Designing a minibinder against a corrinoid protein

The target is the B12-binding domain of dimethylamine corrinoid protein 2 from Methanosarcina acetivorans: LGVIVNGTVEGDVHDIGKSIVSTMLQSAGFEVHDIGRDVPIKNFVEKAKEVNADMIGLSALMTTTMQGQRDVIELLKEEGMRERVKVMVGGAPATQAWADKIGADCYAENASEAVAKAKELLLGK

The starting binder has 93 residues: SLKRAKETLVMFAIRAHEMFVHIRETFPVNAYELSRIFDYTMGNLISYAEVIVGDQDIISFFKEKKKNAKKNLTFDVILKALEDMTEKVKASN

This is the structural model for those sequences.
């Protein structure tokens, strides 16, 4: 159905929400590369290149770490990849307004919404 | 299988409990931040219960625990709610 890299941004050691999202995306039929927690900004982009990802999922649990979501998007732009990869953001401090501000493709409030948004963006549903 | 889906839900509930213990010990979070983390965590657990497990008794129990915990949200209340949720799923297997 599509290839998704999912992880929790650098500085953030909390991963249960990200793990649930990964599991539910896998159950829906996506190829999910869950790269864990406390993931360096560059590792999201490197993994996306390696697996030819269609989407990157970015979780942050703390307000102090949500800036890493913006940093991944900026690195994708610097690498010439931004237009080839959809970006979904989530996590406790994230909002639709934040997703819009940083130029993400969508915001998911919970794992069910993450699956729905991934289907919408990657499959046109 | 349903049994394996419930075992995974137990594991997620236990990991959520561990996360809140870690947050309490490590990070100065205010009441708003705690509430947002709780809502996000519970939303994901409930999503899994609804979509993967599909057991209405578990779903209703989780939703009621979220609702009741929000009335006076503290780390102790969160941890107890997660313990009760874990035991509920275990008892259903």
């Amino acid at each position: 159905l599509g290839v998704i890299v999912n992880g929790t941004v650098e500085g953030d050691v909390h991963d249960i929400g990200k793990s649930i999202v990964s599991t539910m995306l896998q159950s829906a039929g996506f190829e999910v590369h869950d790269i864990g927690r406390d993931v360096p900004i560059k590792n999201f982009v490197e993994k996306a290149k390696e697996v030819n990802a269609d989407m990157i999922g970015l979780s942050a649990l703390m307000t102090t770490t949500m800036q890493g979501q913006r940093d991944v998007i900026e690195l994708l732009k610097e690498e010439g990849m931004r237009e080839r990869v959809k970006v979904m953001v989530g996590g406790a401090p994230a909002t639709q307004a934040w997703a819009d501000k940083i130029g993400a493709d969508c915001y998911a409030e919970n794992a069910s919404e993450a699956v729905a948004k991934a289907k919408e963006l990657l499959l046109g549903k | 299988s349903l049994k394996r889906a419930k075992e995974t839900l137990v594991m997620f509930a236990i990991r959520a409990h561990e996360m809140f213990v870690h947050i309490r010990e490590t990070f100065p979070v205010n009441a708003y931040e705690l509430s947002r983390i709780f809502d996000y965590t519970m939303g994901n657990l409930i999503s899994y219960a609804e979509v993967i497990v599909g057991d209405q008794d578990i779903i209703s129990f989780f939703k009621e625990k979220k609702k009741n915990a929000k009335k006076n949200l503290t780390f102790d209340v969160i941890l107890k709610a997660l313990e009760d949720m874990t035991e509920k799923v275990k008892a259903s297997n």

The site includes a target helix bearing I16, I20 and M24, and loops carrying H14, D15, L61, M62 and A92. The binder meets it mainly with helices 1 and 2. All structures and binding effects here are computed from models, not measured. Each design mutates the best design so far and is compared with it, and only improvements are carried forward.

1. Is the M19->D + F27->E + I58->L variant predicted to be worse at binding than the starting design? No, it is about equivalent, and is set aside. Binder M19 rests against target H14, I16 and L61, whereas aspartate keeps H14 and hydrogen-bonds to the backbone of target D15 and I16. Binder position 27 trades target V13 for H14, and position 58 makes no lasting contact. The new bonds may just offset the lost packing.

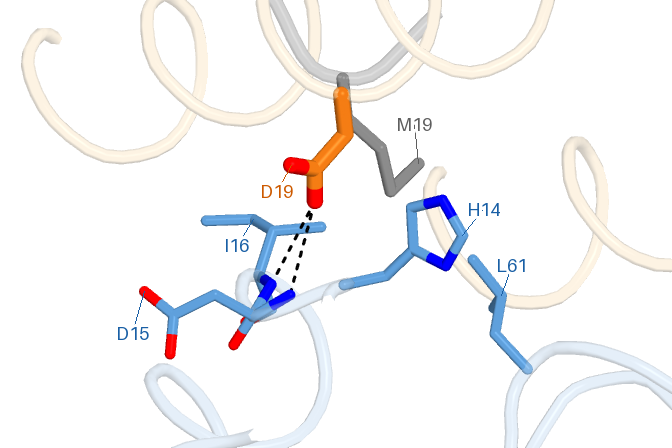
Binder M19->D beside target H14, D15, I16 and L61, with the old side chain gray, the new one orange and target residues blue. Throughout, dashed lines are the polar contacts of just the one model drawn; the text counts only contacts that most of the models share.

2. Is M19->D + F27->E + T41->I likely to make the binder stickier? Yes, it is predicted to be stickier, and becomes the best design so far. Binder D19 again bonds to the target backbone. Where binder T41 has no steady contact, isoleucine reaches the hydrophobic target residues I16 and L61. Since the other two mutations bring no net gain in design 1, this isoleucine probably makes the difference, though it is not tested alone.

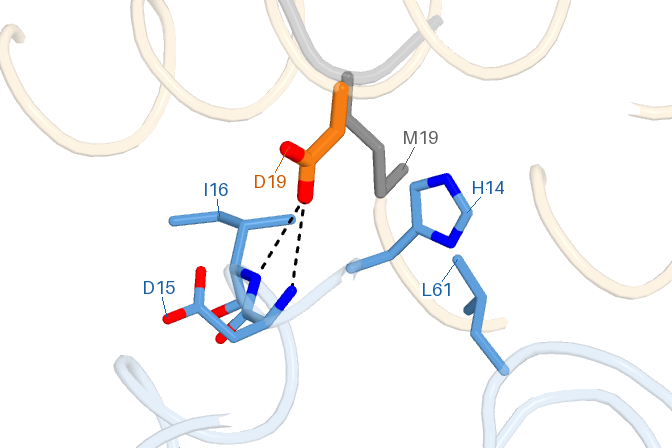
Binder M19->D with target H14, D15, I16 and L61.

3. How would A5->K + R15->H change the interaction? It is expected to weaken it, so neither mutation stays. Binder R15 forms a salt bridge with target D15 and a hydrogen bond to target S19, while histidine keeps only the packing against target I16. That loss is a plausible cause, but binder K5 could also matter despite having no steady target contact.

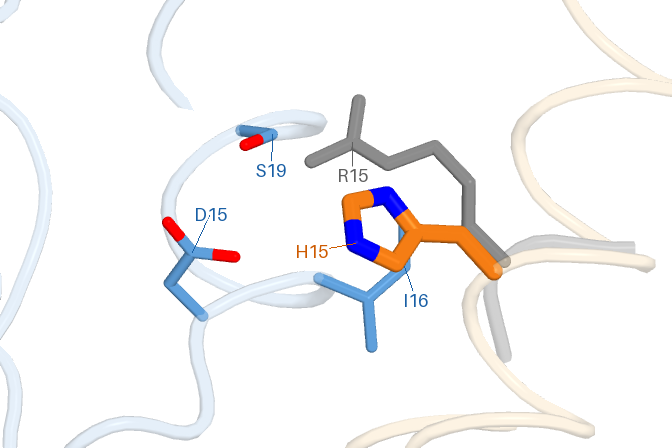
Binder R15->H with target D15, I16 and S19.

4. Is L45->A + Y48->V affinity-enhancing, affinity-reducing or neutral? The prediction is strongly affinity-reducing. Binder L45 and Y48, both in helix 2, cover target I20 and M24 respectively. Smaller side chains probably cannot fill that hydrophobic patch, but the model cannot place this variant reliably, so its contacts are unknown.

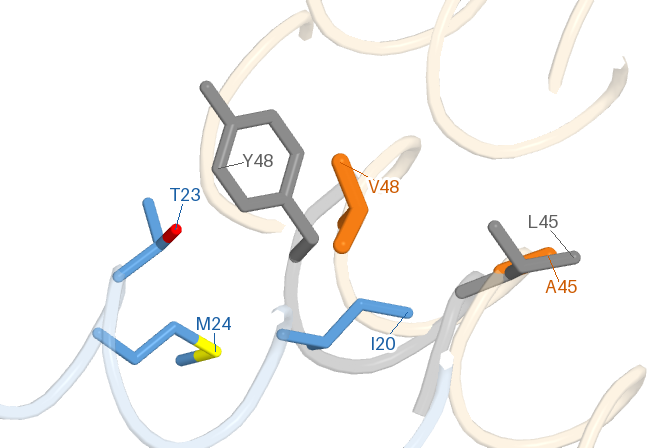
Binder L45->A + Y48->V near target I20, T23 and M24.

5. In predicted binding, is I23->N + Y40->N + N44->I an improvement or a regression? A large regression. Binder I23 touches target H14, binder Y40 lies across target G17, L61, G91 and A92, and binder N44 bonds to the backbone of target G17 and A111. No trustworthy bound arrangement emerges for the variant. Losing both the ring and the hydrogen-bonding amide may be responsible, but the effects cannot be separated.

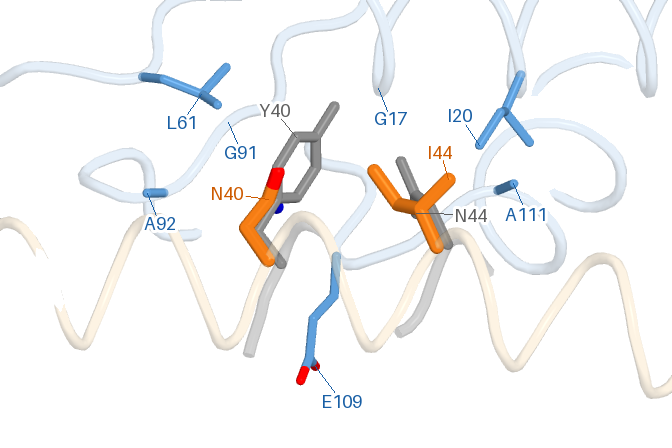
Binder Y40->N + N44->I amid target residues including G17, I20, L61, A92 and A111.

6. Does R15->H + H22->D reduce the binder's predicted affinity? No, it raises it slightly, and both mutations are kept. This time binder H15 hydrogen-bonds to target D15 and packs against it. Binder D22 preserves the hydrogen bond to target H14 and adds packing there. Set beside design 3, this suggests that the value of histidine at position 15 depends on the accompanying mutations.

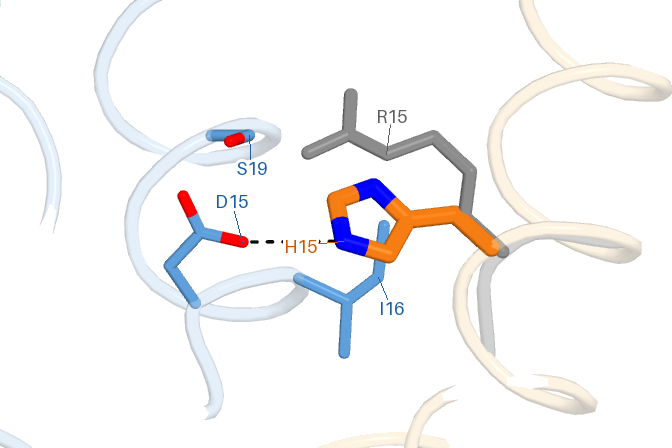
Binder R15->H beside target D15, I16 and S19.

7. Is P28->D + Q56->E + E64->R expected to bind worse than the best design so far? No, about equally well, so it is not adopted. Binder position 28 is in a loop and the others are in helix 3. None holds a target contact before or after, which may be why the altered charges matter little.

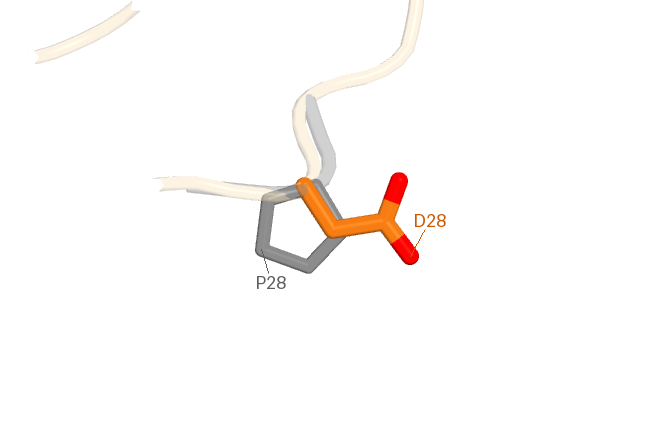
Binder P28->D, with no target residue close enough to draw.

8. Is R36->Q + I37->V + I41->V likely to make the binder stickier? No, it is predicted to be less sticky. Binder Q36 lacks arginine's hydrogen bonds to the backbone of target A92 and A94. Binder V37 keeps isoleucine's partners, but binder V41 no longer reaches target L61. Side-chain length seems to matter along this part of helix 2.

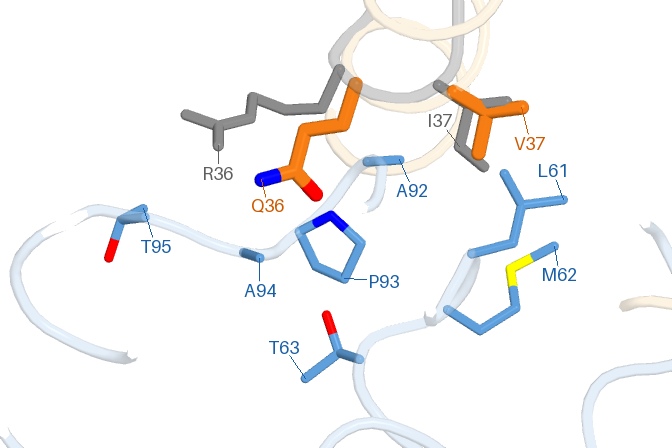
Binder R36->Q + I37->V near target residues including L61, M62, A92 and A94.

9. How would H15->R + D19->M + Y40->H change the interaction? The model predicts little change, and the mutations are dropped. Arginine regains the salt bridge with target D15, and methionine exchanges backbone bonds for contact with target L61. The smaller ring of binder H40 keeps target G91 and A92 but loses G17 and L61. Gains and losses may cancel.

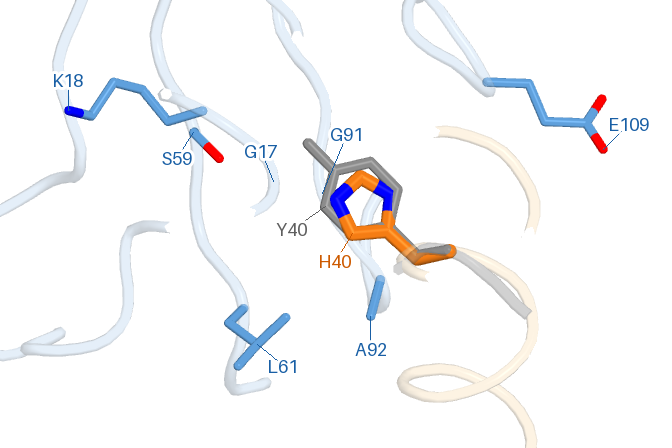
Binder Y40->H among target residues including G17, L61, G91 and A92.

10. Should S60->K + D84->E be classed as affinity-enhancing, affinity-reducing or neutral? It is computed to be neutral, so the best design so far stands. These binder positions lie in helices 3 and 4, where neither the old nor the new side chains engage the target steadily.

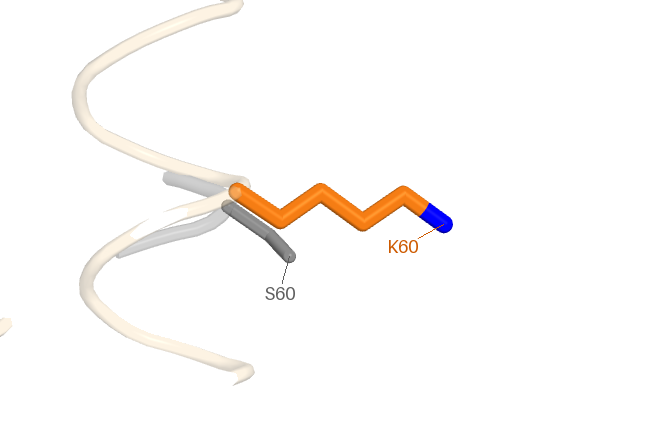
Binder S60->K, with no target residue near enough to show.

11. In modelled binding, is D19->N + Y40->W + N44->Y an improvement or a regression? A severe regression. Binder N19 retains the backbone bonds, and binder W40 touches the same residues as tyrosine. Binder Y44 reaches target V21 but forfeits asparagine's bonds to the backbone of target G17 and A111. That loss, or crowding from two larger neighbouring side chains, may explain the drop.

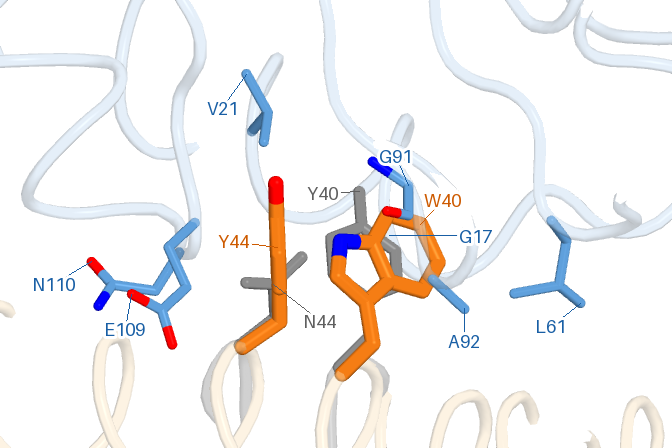
Binder Y40->W + N44->Y with target residues including G17, V21, L61, A92 and N110.

12. Does H15->K + D19->M + E27->K reduce predicted affinity? No, it leaves it about as is, and nothing is carried forward. Binder K15 loses the bond to target D15, binder M19 swaps backbone bonds for packing against target L61, and binder K27 keeps target M62 but not H14. These polar contacts appear replaceable, perhaps because methionine compensates.

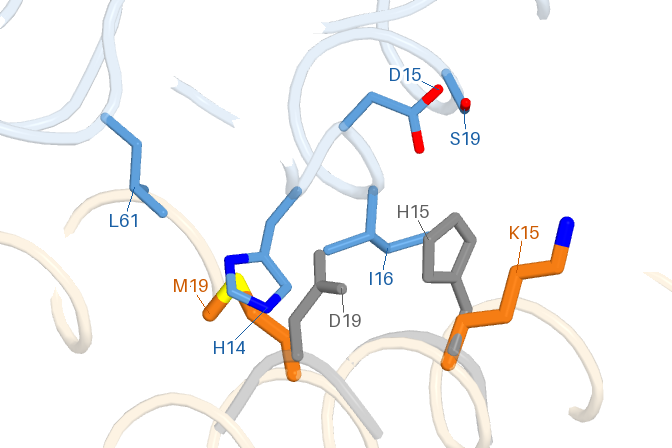
Binder H15->K + D19->M beside target H14, D15, I16, S19 and L61.

13. Is D22->L + L45->I + S47->Q predicted to be worse at binding? Yes, far worse. Binder L22 touches target V13 instead of bonding to H14, and binder I45, branched nearer its backbone than leucine, only grazes target I20. Binder Q47 adds hydrogen bonds to target N110 and A111, and binder D19 gains a salt bridge with target R37, but these apparently cannot make up the loss.

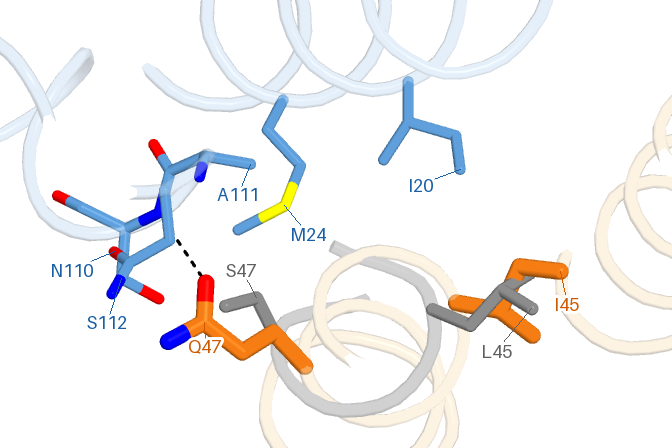
Binder L45->I + S47->Q with target I20, M24, N110, A111 and S112.

14. Is S35->E + Q56->E + M85->L likely to make the binder stickier? Yes, slightly, according to the prediction, and it becomes the best design so far. These positions in binder helices 2, 3 and 4 have no persistent target contact before or after, so the contacts do not explain the gain.

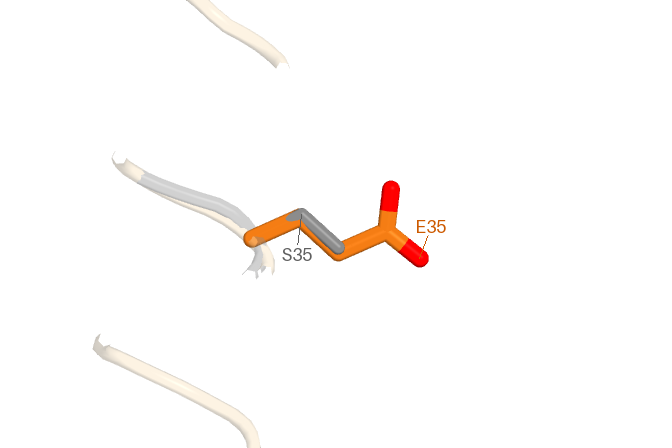
Binder S35->E, with no target residue within drawing range.

15. How would E27->V + Y40->H + S47->M change the interaction? It is expected to weaken it greatly. Binder V27 loses target H14, binder H40 loses target G17 and L61, and binder M47 replaces serine's hydrogen bond to target S112 with packing. Binder H15 also loses its contacts. Since design 9 tolerates H40, the other mutations or the combination probably matter.

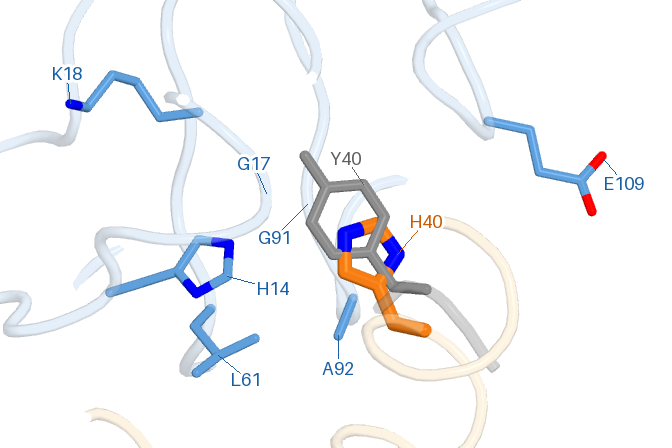
Binder Y40->H near target residues including H14, G17, L61, G91 and A92.

16. Is F12->L + H15->F + Y48->T affinity-enhancing, affinity-reducing or neutral? It is predicted to be sharply affinity-reducing. Binder L12 no longer reaches target T23, binder F15 cannot hydrogen-bond to target D15, and binder T48 merely brushes target I20 and M24. Binder D22 also lets go of target H14. As in design 4, thinner coverage of the target helix is a likely contributor.

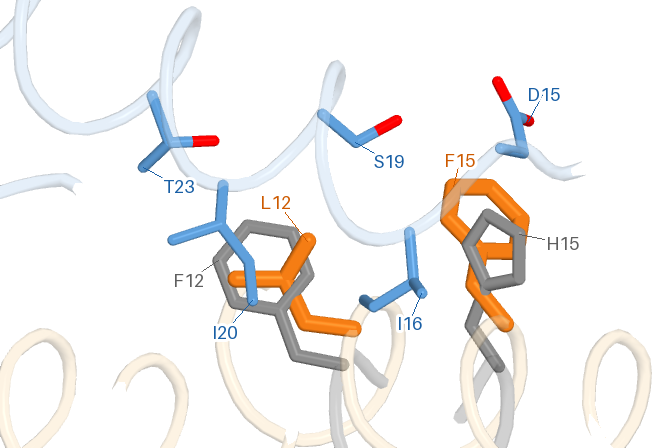
Binder F12->L + H15->F with target D15, I16, S19, I20 and T23.

The overall best is design 14, which carries R15->H + M19->D + H22->D + F27->E + S35->E + T41->I + Q56->E + M85->L and is predicted to bind far better than the start: SLKRAKETLVMFAIHAHEDFVDIRETEPVNAYELERIFDYIMGNLISYAEVIVGDEDIISFFKEKKKNAKKNLTFDVILKALEDLTEKVKASN

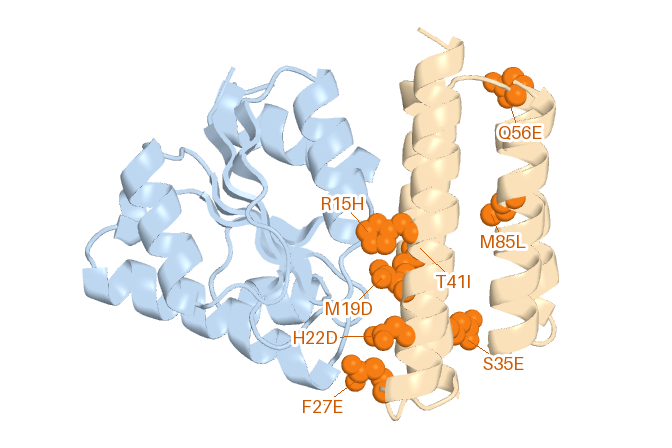
The final complex, with the target pale blue, the binder pale orange and side chains that differ from the start as orange spheres.

What does this target want from a binder? The predictions favor hydrophobic coverage of its helix: binder F12 across target I16 to T23, binder L45 on target I20, and binder Y48 and V51 on target M24. Around target L61, they favor isoleucines at binder positions 37 and 41 and a ring such as tyrosine at 40.

They also favor well-placed hydrogen bonds, from binder R36 and N44 to the target backbone, from binder D22 to target H14, and from binder S47 to target S112. Binder positions 15, 19 and 27 appear more flexible, with either aspartate or methionine workable at 19.

The predictions argue against shrinking the hydrophobic side chains or replacing the small polar ones at binder positions 22, 44 and 47 with bulky or greasy residues. Because every design changes several positions together, these preferences remain inferences from combinations.